Researcher: The target is a UspA domain-containing protein from Betaproteobacteria.

Target sequence: MKILVAVDGSKFSLHAVKYAAKLVAGLQSGPHSITLICVHDDTGLNHAKSFVGKAAVADYLREVCEKELKPARKLLEAAGIRHDMVERTGHVAKEILDCAGKGKFDLVVLGSKGRGAIADLLIGSVAQRVLAAARQPVLLVK

Starting antibody Fv: VH: EVKLLESGPGLVAPSESLSITCTISGFSLTTHDVSWIRQPPGKGLEWLGVIWKDGKTYFNSLFKSRLSITRDNSKSQVFLEMDSLQTDDTAMYYCAKILPLVPFSYWGQGTSVTVSS VL: EIVMTQSPKFMSTSIGDRVNITCKATQNVQEYLTWYQQKPGQSPQALIFLISYRDTGVPARFTGSGSGTDFTLTINNVKSEDLADYFCLQYNSYPWTFGSGTKLEIK

Co-folded model of the target and the binder:
């Protein structure tokens, strides 16, 4: 079973990783794996690109993703779960959906909210968009 | 995981030389630049100099004749050397990783250097 | 050398207040202006880069503004964890220079 888990550094995304690890541990023997995906939207940095260049902005966003992926990576390593990591730049929901489809994942796992969660919003905008368009089952973890 | 760790002598006599080692992990000295910054007790930050990923160095002109910055890429170490120390060189000394977008994006914890007779 | 003059040197404020910290450069530094926060006993951490962009993880109540030679860090709705020293940095030209710092205390 190939599981895609979205990570953004929030407590919600880490709960999603923990739950995906629990699911994999409960499955029968076989080739199971978790792929962690981290996506950052760079449109807010378009002006910055003109001063420091596209490569510098990409380098910064790569560093941000590495920082956000670290707790999830350590959790999966400690659990002995086969995993890899994917870093993307672009529209968050679109990149998750593209990765899920092209990678032929069986399940997409998300936190119900993200880093900038508004207290009154039950399901974050990324989660809503992935739910609406994903062909795979989607698991939202609170 | 990006880490920087400064290691220095702690106490130095006036007119002597200072040598501090910054040991890095989680990135390569050939891909990112490293800078030195100091902070005298209870005071602000002073930029000392930088070593670029290509090995070129730039120094704050206030210190230029007293400073040397070198590195050993195979050991992941950057070295700060400063000559002719005086009591006003007493400070916390930091090394920091530079991203072109965000200078000093990661800092070491610092090492305290006291210049006293 | 570009001198960065920071004011105020010291500020005491209440939780929930709005705080402005200014930084003036003796020469145009274009967009190459960064703000750092240093909590007691800690190394500095980046807050705002290129005048107005928040570093990852920085709360939205921190905003940066200004241009050329005049820059402002604004802290809206001050919280107890904002007790720190704040520094600006110009990196438009060597030597790179920090502002003198602003110590923010919470009443």
């Amino acid at each position: 079973m190939k599981i895609l888990v979205a990570v953004d550094g929030s407590k919600f995304s880490l709960h999603a990783v923990k739950y995906a690890a629990k699911l994999v541990a409960g499955l029968q023997s076989g080739p199971h794996s978790i792929t962690l995906i981290c996506v950052h939207d760079d449109t807010g940095l378009n002006h910055a690109k003109s001063f420091v260049g596209k490569a510098a902005v990409a380098d910064y966003l790569r560093e941000v993703c590495e920082k956000e992926l670290k707790p999830a990576r350590k959790l999966l390593e400690a659990a002995g779960i086969r995993h890899d990591m994917v870093e993307r730049t672009g529209h968050v929901a679109k990149e998750i959906l593209d990765c899920a489809g092209k990678g032929k994942f069986d399940l997409v796992v998300l936190g119900s909210k993200g880093r900038g969660a508004i207290a009154d919003l039950l399901i974050g905008s990324v989660a809503q968009r992935v739910l609406a368009a994903a062909r795979q089952p989607v698991l939202l973890v609170k | 995981e990006v880490k920087l760790l400064e290691s220095g002598p702690g106490l130095v006599a006036p007119s002597e030389s200072l040598s501090i080692t910054c040991t890095i992990s989680g990135f390569s000295l050939t891909t990112h630049d490293v800078s030195w910054i100091r902070q005298p007790p209870g005071k602000g930050l002073e930029w000392l100099g930088v070593i670029w990923k290509d090995g070129k160095t730039y120094f704050n002109s206030l210190f230029k004749s007293r400073l040397s910055i070198t590195r050993d890429n195979s050991k992941s170490q950057v070295f700060l050397e400063m000559d002719s120390l005086q009591t006003d060189d007493t400070a916390m000394y930091y090394c920091a990783k530079i991203l072109p977008l965000v200078p000093f994006s990661y800092w070491g914890q610092g090492t305290s250097v006291t210049v006293s007779s | 050398e570009i001198v960065m003059t920071q004011s105020p040197k010291f500020m005491s404020t209440s939780i929930g207040d709005r705080v402005n910290i200014t930084c003036k450069a003796t020469q145009n530094v274009q967009e190459y202006l960064t703000w750092y926060q240093q909590k007691p006993g800690q190394s500095p951490q980046a807050l705002i880069f290129l005048i107005s962009y928040r570093d990852t993880g920085v709360p939205a109540r921190f905003t940066g503004s200004g241009s050329g030679t005049d820059f402002t860090l604004t802290i809206n709705n001050v919280k107890s964890e904002d007790l720190a020293d704040y520094f600006c940095l110009q990196y438009n030209s060597y030597p790179w220079t920090f502002g003198s710092g602003t110590k923010l205390e919470i009443k």

Modeller: All structures and outcomes here come from computation, not from laboratory measurement.

Researcher: Numbering each chain sequentially, the first round makes VH Leu99 to Asn and VL Phe49 to Leu. What happens?

Modeller: Both old residues lie against target Tyr60, with VH Leu99 also touching target Glu63 and VL Phe49 touching target Leu45. The pair is predicted to bind far more tightly and becomes the baseline. VH Asn99, in CDR-H3, keeps the tyrosine contact and hydrogen-bonds to target Asp59 and the backbone of target Ala56. Framework VL Leu49 retains only the tyrosine, while VH Ser105 gains a bond to target Glu63. An amide probably suits this polar stretch of helix, though neither replacement is tested alone.

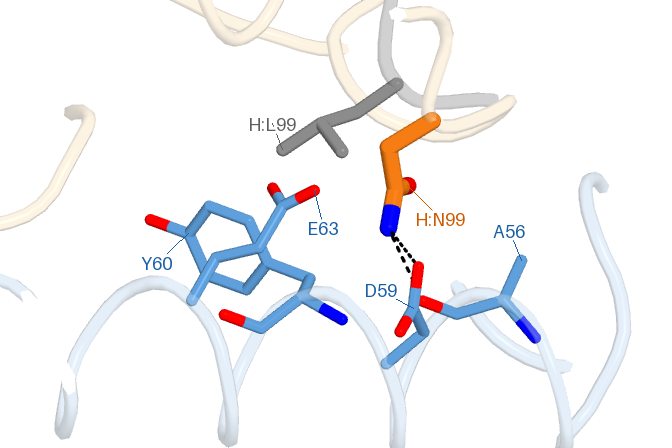
VH Leu99 to Asn beside target Ala56, Asp59, Tyr60 and Glu63, with the old side chain gray, the new one orange and target residues blue. Dashes in these pictures mark polar contacts in a single prediction; the text follows the consensus of the predictions, so the two can differ.

Researcher: What about VL Thr56 to Ile, in CDR-L2?

Modeller: The threonine touches target Val64 and bonds to target Tyr60 through both side chain and backbone. Isoleucine ranks higher and is carried forward. It keeps the backbone bond and nestles against target His40, Tyr60 and Val64. The added nonpolar surface seems to outweigh the lost hydroxyl bond.

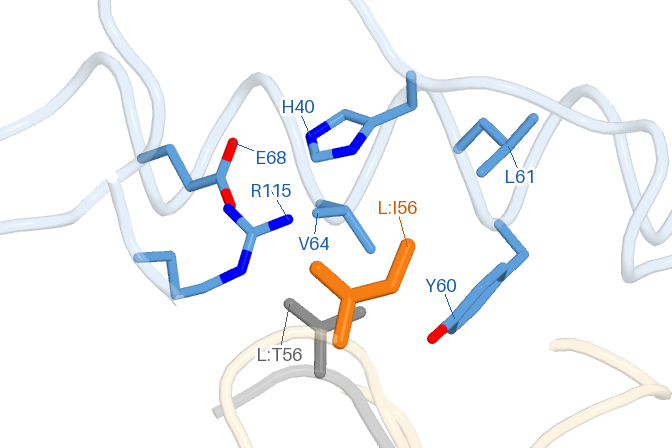
VL Thr56 to Ile near target His40, Tyr60 and Val64.

Researcher: And VL Leu50 to Trp with VL Tyr53 to Val?

Modeller: These CDR-L2 residues touch target Ala48 and His47, respectively. Predicted binding is much weaker, so the baseline stands. VL Trp50 spreads across target His47, Ala48, Phe51 and Val52, but VL Val53 only grazes the surface, and VL Glu31's packing and VL Tyr32's hydrogen bond with target Phe51 disappear. The bulky indole may displace CDR-L1.

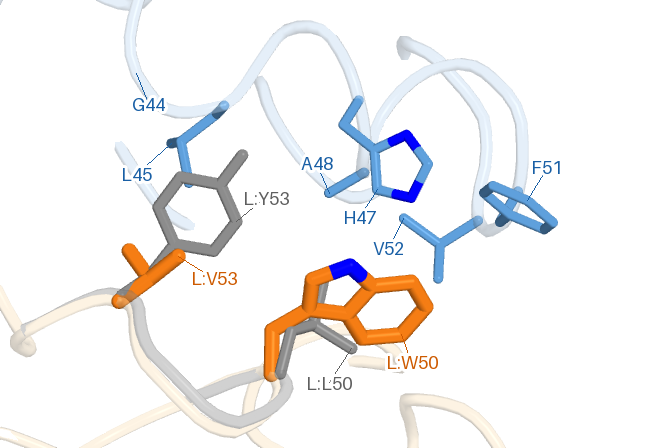
VL Leu50 to Trp and VL Tyr53 to Val near target His47, Ala48, Phe51 and Val52.

Researcher: How does VH Tyr106 to Phe fare with VL Tyr53 to Ile?

Modeller: VH Tyr106, in CDR-H3, rests on target Glu63 and Lys67 and bonds to target Glu66 and the Glu63 backbone. VL Tyr53 touches target His47. The variant ranks about level and is not kept. VH Phe106 preserves the packing without those bonds, and VL Ile53 meets target Ala48 instead. The ring may matter more than its hydroxyl at VH 106.

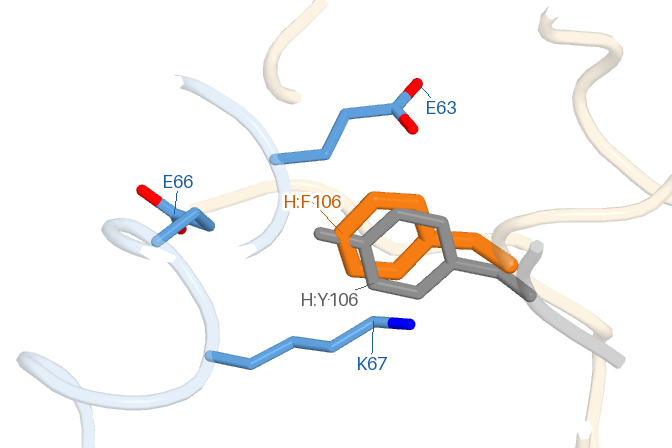
VH Tyr106 to Phe beside target Glu63, Glu66 and Lys67.

Researcher: Next come VH Leu101 to Trp, VH Tyr106 to Leu and VL Ile56 to Arg.

Modeller: VH Leu101 bridges target Val52 and Tyr60, VH Tyr106 lies along target Glu63 and Lys67, and VL Ile56 covers target His40, Tyr60 and Val64. This ranks far lower and is dropped. No reliable complex emerges, so the new contacts are unknown. Crowding by tryptophan, loss of the tyrosine ring or a charge on a largely nonpolar patch could each contribute.

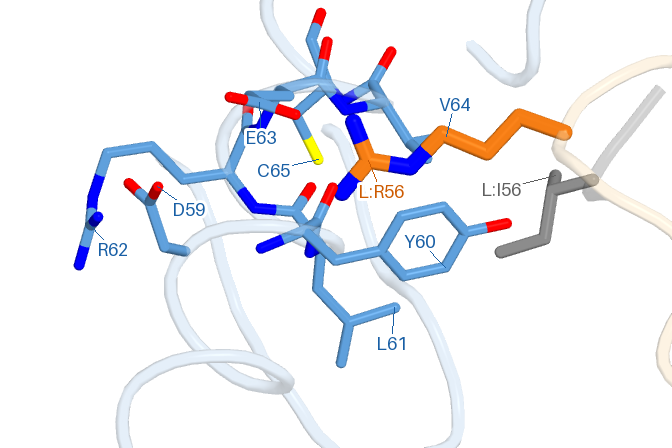
VL Ile56 to Arg, overlaid on the baseline pose, near target Tyr60, Leu61 and Val64.

Researcher: What of VH His32 to Asn, VH Val102 to Trp and VL Tyr53 to Gln?

Modeller: In that order, the originals bond to target Asp59, touch target Tyr60 and touch target His47. The variant is predicted to bind far more weakly and is set aside. Its placement is uncertain. Tryptophan may not fit where valine does, but the three effects cannot be separated.

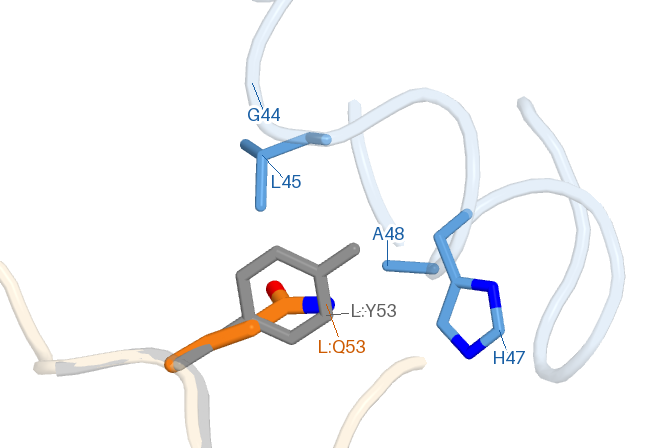
VL Tyr53 to Gln, overlaid on the baseline pose, near target Leu45, His47 and Ala48.

Researcher: And VH Tyr106 to Lys with VL Leu50 to Arg?

Modeller: The tyrosine engages target Glu63, Glu66 and Lys67, and the leucine sits on target Ala48. The pair ranks far below the baseline, which stays. The model cannot settle on a binding arrangement. Despite the nearby glutamates, lysine may be a poor substitute for a ring, and arginine may be ill suited to a small nonpolar contact.

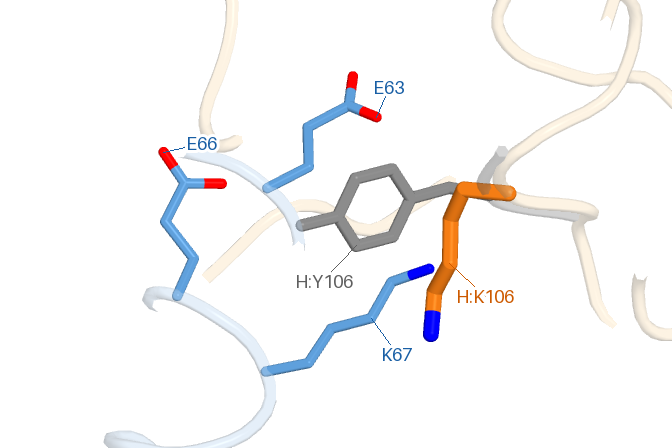
VH Tyr106 to Lys, overlaid on the baseline pose, beside target Glu63, Glu66 and Lys67.

Researcher: What does VL Tyr53 to Ile do alone?

Modeller: It removes the ring touching target His47. Modelled binding is far weaker, with no dependable pose, and the replacement is not adopted. Yet it was tolerated alongside VH Phe106. The contacts do not explain that difference.

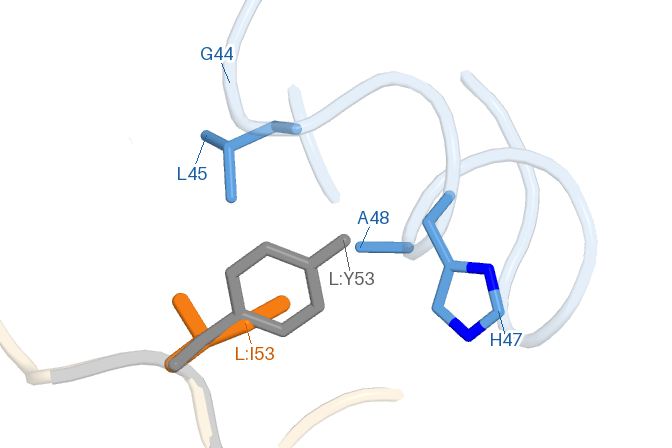
VL Tyr53 to Ile, overlaid on the baseline pose, near target Leu45, His47 and Ala48.

Researcher: And VH Tyr106 to Phe alone?

Modeller: The tyrosine offers packing plus bonds to target Glu66 and the Glu63 backbone. The ranking is essentially unchanged, so the baseline keeps tyrosine. Phenylalanine lies against target Glu63, Glu66 and Lys67, and the VH Val2 backbone picks up a bond to target Glu66. The hydroxyl appears dispensable.

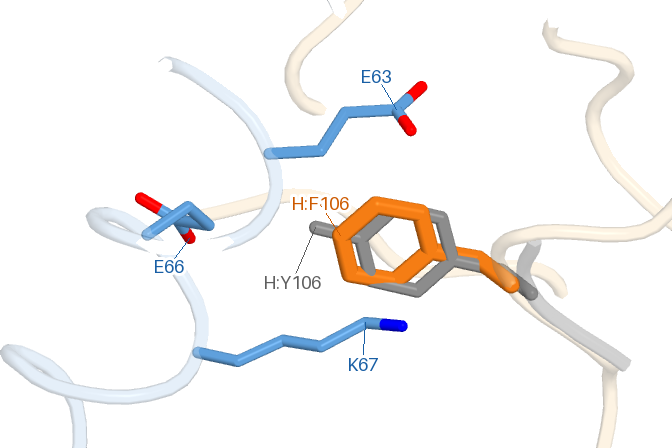
VH Tyr106 to Phe with target Glu63, Glu66 and Lys67.

Researcher: The next round makes VL Glu31 to Asp, VL Leu50 to Ala and VL Tyr91 to Ile.

Modeller: The glutamate touches target Phe51, the leucine touches target Ala48, and the CDR-L3 tyrosine just brushes target Val52. The design ranks lower and is not retained. VL Asp31 keeps its contact and adds a bond to target His47, but VL Ala50 and Ile91 make no lasting contact, and VL Tyr32 loses its bond to target Phe51. The new bond probably cannot repay those losses.

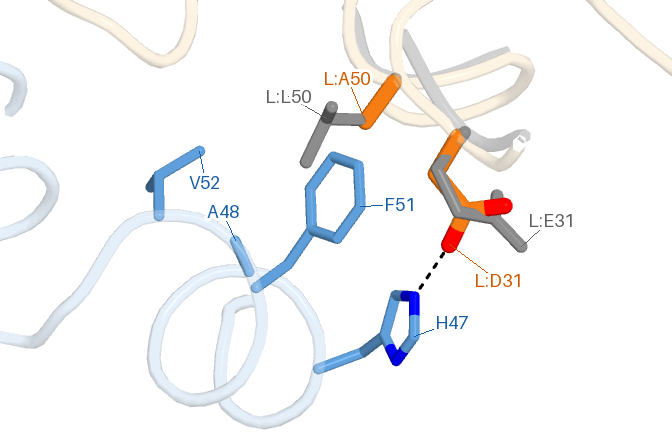
VL Glu31 to Asp and VL Leu50 to Ala near target His47, Ala48, Phe51 and Val52.

Researcher: How about VH Leu101 to Thr?

Modeller: This CDR-H3 leucine spans target Val52 and Tyr60. With threonine, the antibody is expected to bind much more weakly, so leucine stays. No trustworthy pose is found. A shorter, more polar side chain probably cannot fill that hydrophobic space.

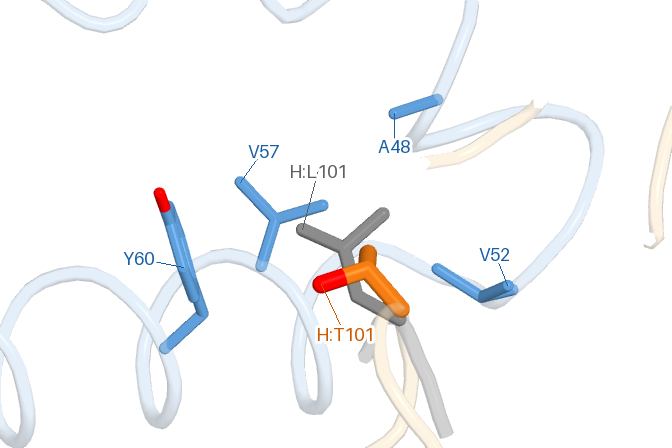
VH Leu101 to Thr, overlaid on the baseline pose, among target Ala48, Val52, Val57 and Tyr60.

Researcher: And VH Ser105 to Ile with VL Leu49 to Asn?

Modeller: The serine bonds to target Glu63 and, through its own backbone, to target Lys67. The leucine touches target Tyr60. This ranks far lower and is discarded, with its docking unresolved. Isoleucine cannot make the hydroxyl bond, and asparagine puts a polar group at a nonpolar contact, so either could be responsible.

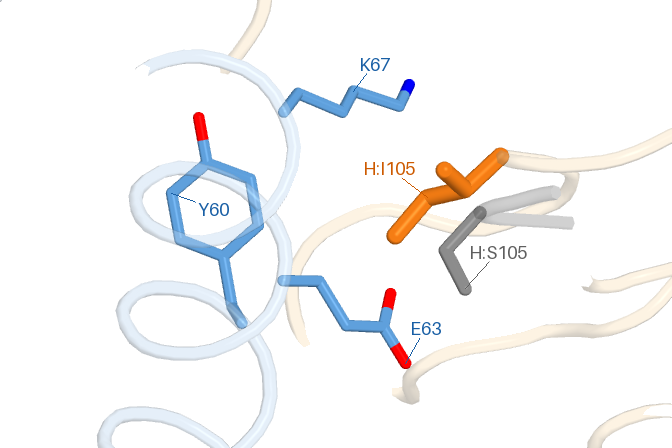
VH Ser105 to Ile near target Tyr60, Glu63 and Lys67.

Researcher: What follows from VH Asn99 to Tyr, VL Tyr32 to Gly and VL Tyr53 to Gln?

Modeller: VH Asn99 engages target Ala56, Asp59 and Tyr60, while VL Tyr32 holds target Phe51 and VL Tyr53 touches target His47. Predicted binding falls sharply, leaving the baseline in place. The new contacts cannot be assigned reliably. Losing the amide's bonds and both VL rings plausibly weakens separate parts of the interface at once.

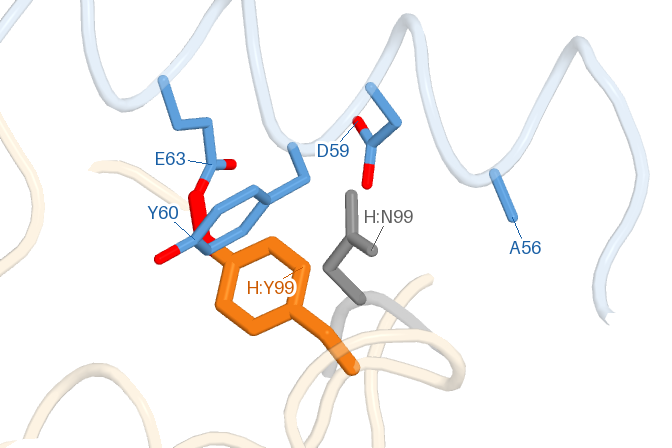
VH Asn99 to Tyr beside target Ala56, Asp59, Tyr60 and Glu63.

Researcher: Then VH Lys97 to Asn, VL Leu50 to Arg and VL Ile56 to Pro?

Modeller: The lysine forms a salt bridge with target Glu63, the leucine touches target Ala48, and the isoleucine both packs against target Tyr60 and bonds to it through its backbone. The variant ranks far lower and goes no further. It has no convincing pose. Possible causes include the missing lysine charge, arginine at a nonpolar site and proline's lack of a backbone NH.

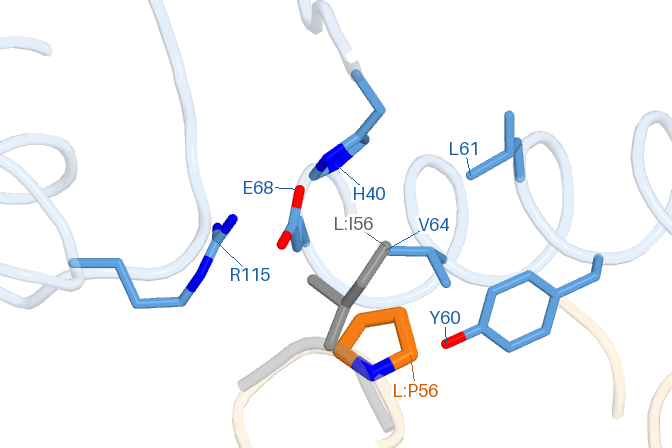
VL Ile56 to Pro, overlaid on the baseline pose, near target His40, Tyr60 and Val64.

Researcher: What about VH Trp52 to Lys, VH Tyr106 to Phe and VL Tyr53 to Ile?

Modeller: VH Trp52, in CDR-H2, has no persistent target contact. VH Tyr106 engages target Glu63, Glu66 and Lys67, and VL Tyr53 touches target His47. The combination is predicted to bind more tightly and becomes the baseline. VH Phe106 rests on target Glu63 and Lys67, and VL Ile53 on target Ala48. VH Val2 gains a backbone bond and packing with target Glu66, and VL Leu50 reaches target Val52. The two tyrosine replacements together were neutral, which points to VH Lys52 in this setting. It makes no steady contact either, so its effect may be indirect and remains unexplained.

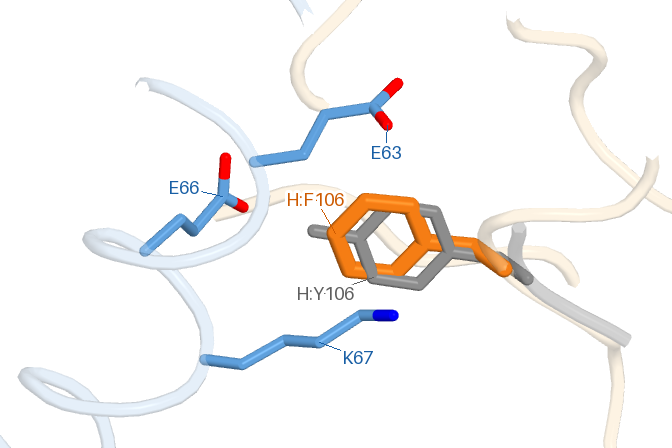
VH Tyr106 to Phe near target Glu63, Glu66 and Lys67.

Researcher: Which design is best overall?

Modeller: That one, which ranks far higher than the start and has a confidently predicted interface. It carries VH Lys52, Asn99 and Phe106, and VL Leu49, Ile53 and Ile56.

Final sequence: VH: EVKLLESGPGLVAPSESLSITCTISGFSLTTHDVSWIRQPPGKGLEWLGVIKKDGKTYFNSLFKSRLSITRDNSKSQVFLEMDSLQTDDTAMYYCAKINPLVPFSFWGQGTSVTVSS VL: EIVMTQSPKFMSTSIGDRVNITCKATQNVQEYLTWYQQKPGQSPQALILLISIRDIGVPARFTGSGSGTDFTLTINNVKSEDLADYFCLQYNSYPWTFGSGTKLEIK

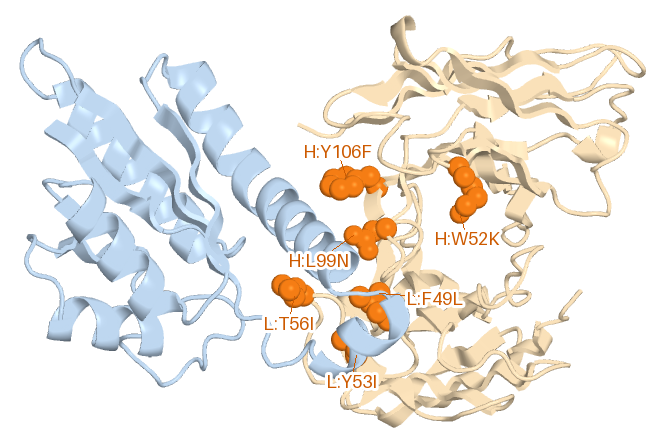
The whole final complex, with the target pale blue, the binder pale orange and side chains that differ from the start as orange spheres.

Researcher: What does this target want from a binder?

Modeller: The predictions favor medium-sized aliphatic side chains around target Tyr60: VH Leu101 and Val102, and VL Leu49 and Ile56, with VL Asp55 supplying a hydrogen bond. Single replacements support VH Leu101 and VL Ile56 most directly.

Along the same helix, they favor polar partners: VH His32 and Asn99 for target Asp59, VH Lys97 and Ser105 for target Glu63, and VH Glu1 for target Lys70 and Arg73. VH 106 does well with either tyrosine or phenylalanine. Around target Ala48, Phe51 and Val52, they favor leucine at VL 50, with VL Glu31 and Tyr32 keeping their contacts.

They disfavor threonine at VH 101, and isoleucine at VL 53 when introduced alone. Less certainly, because those replacements came in groups, they argue against tryptophan or arginine at the aliphatic contacts, proline at VL 56, and removal of the polar groups that CDR-H3 presents to the acidic helix face.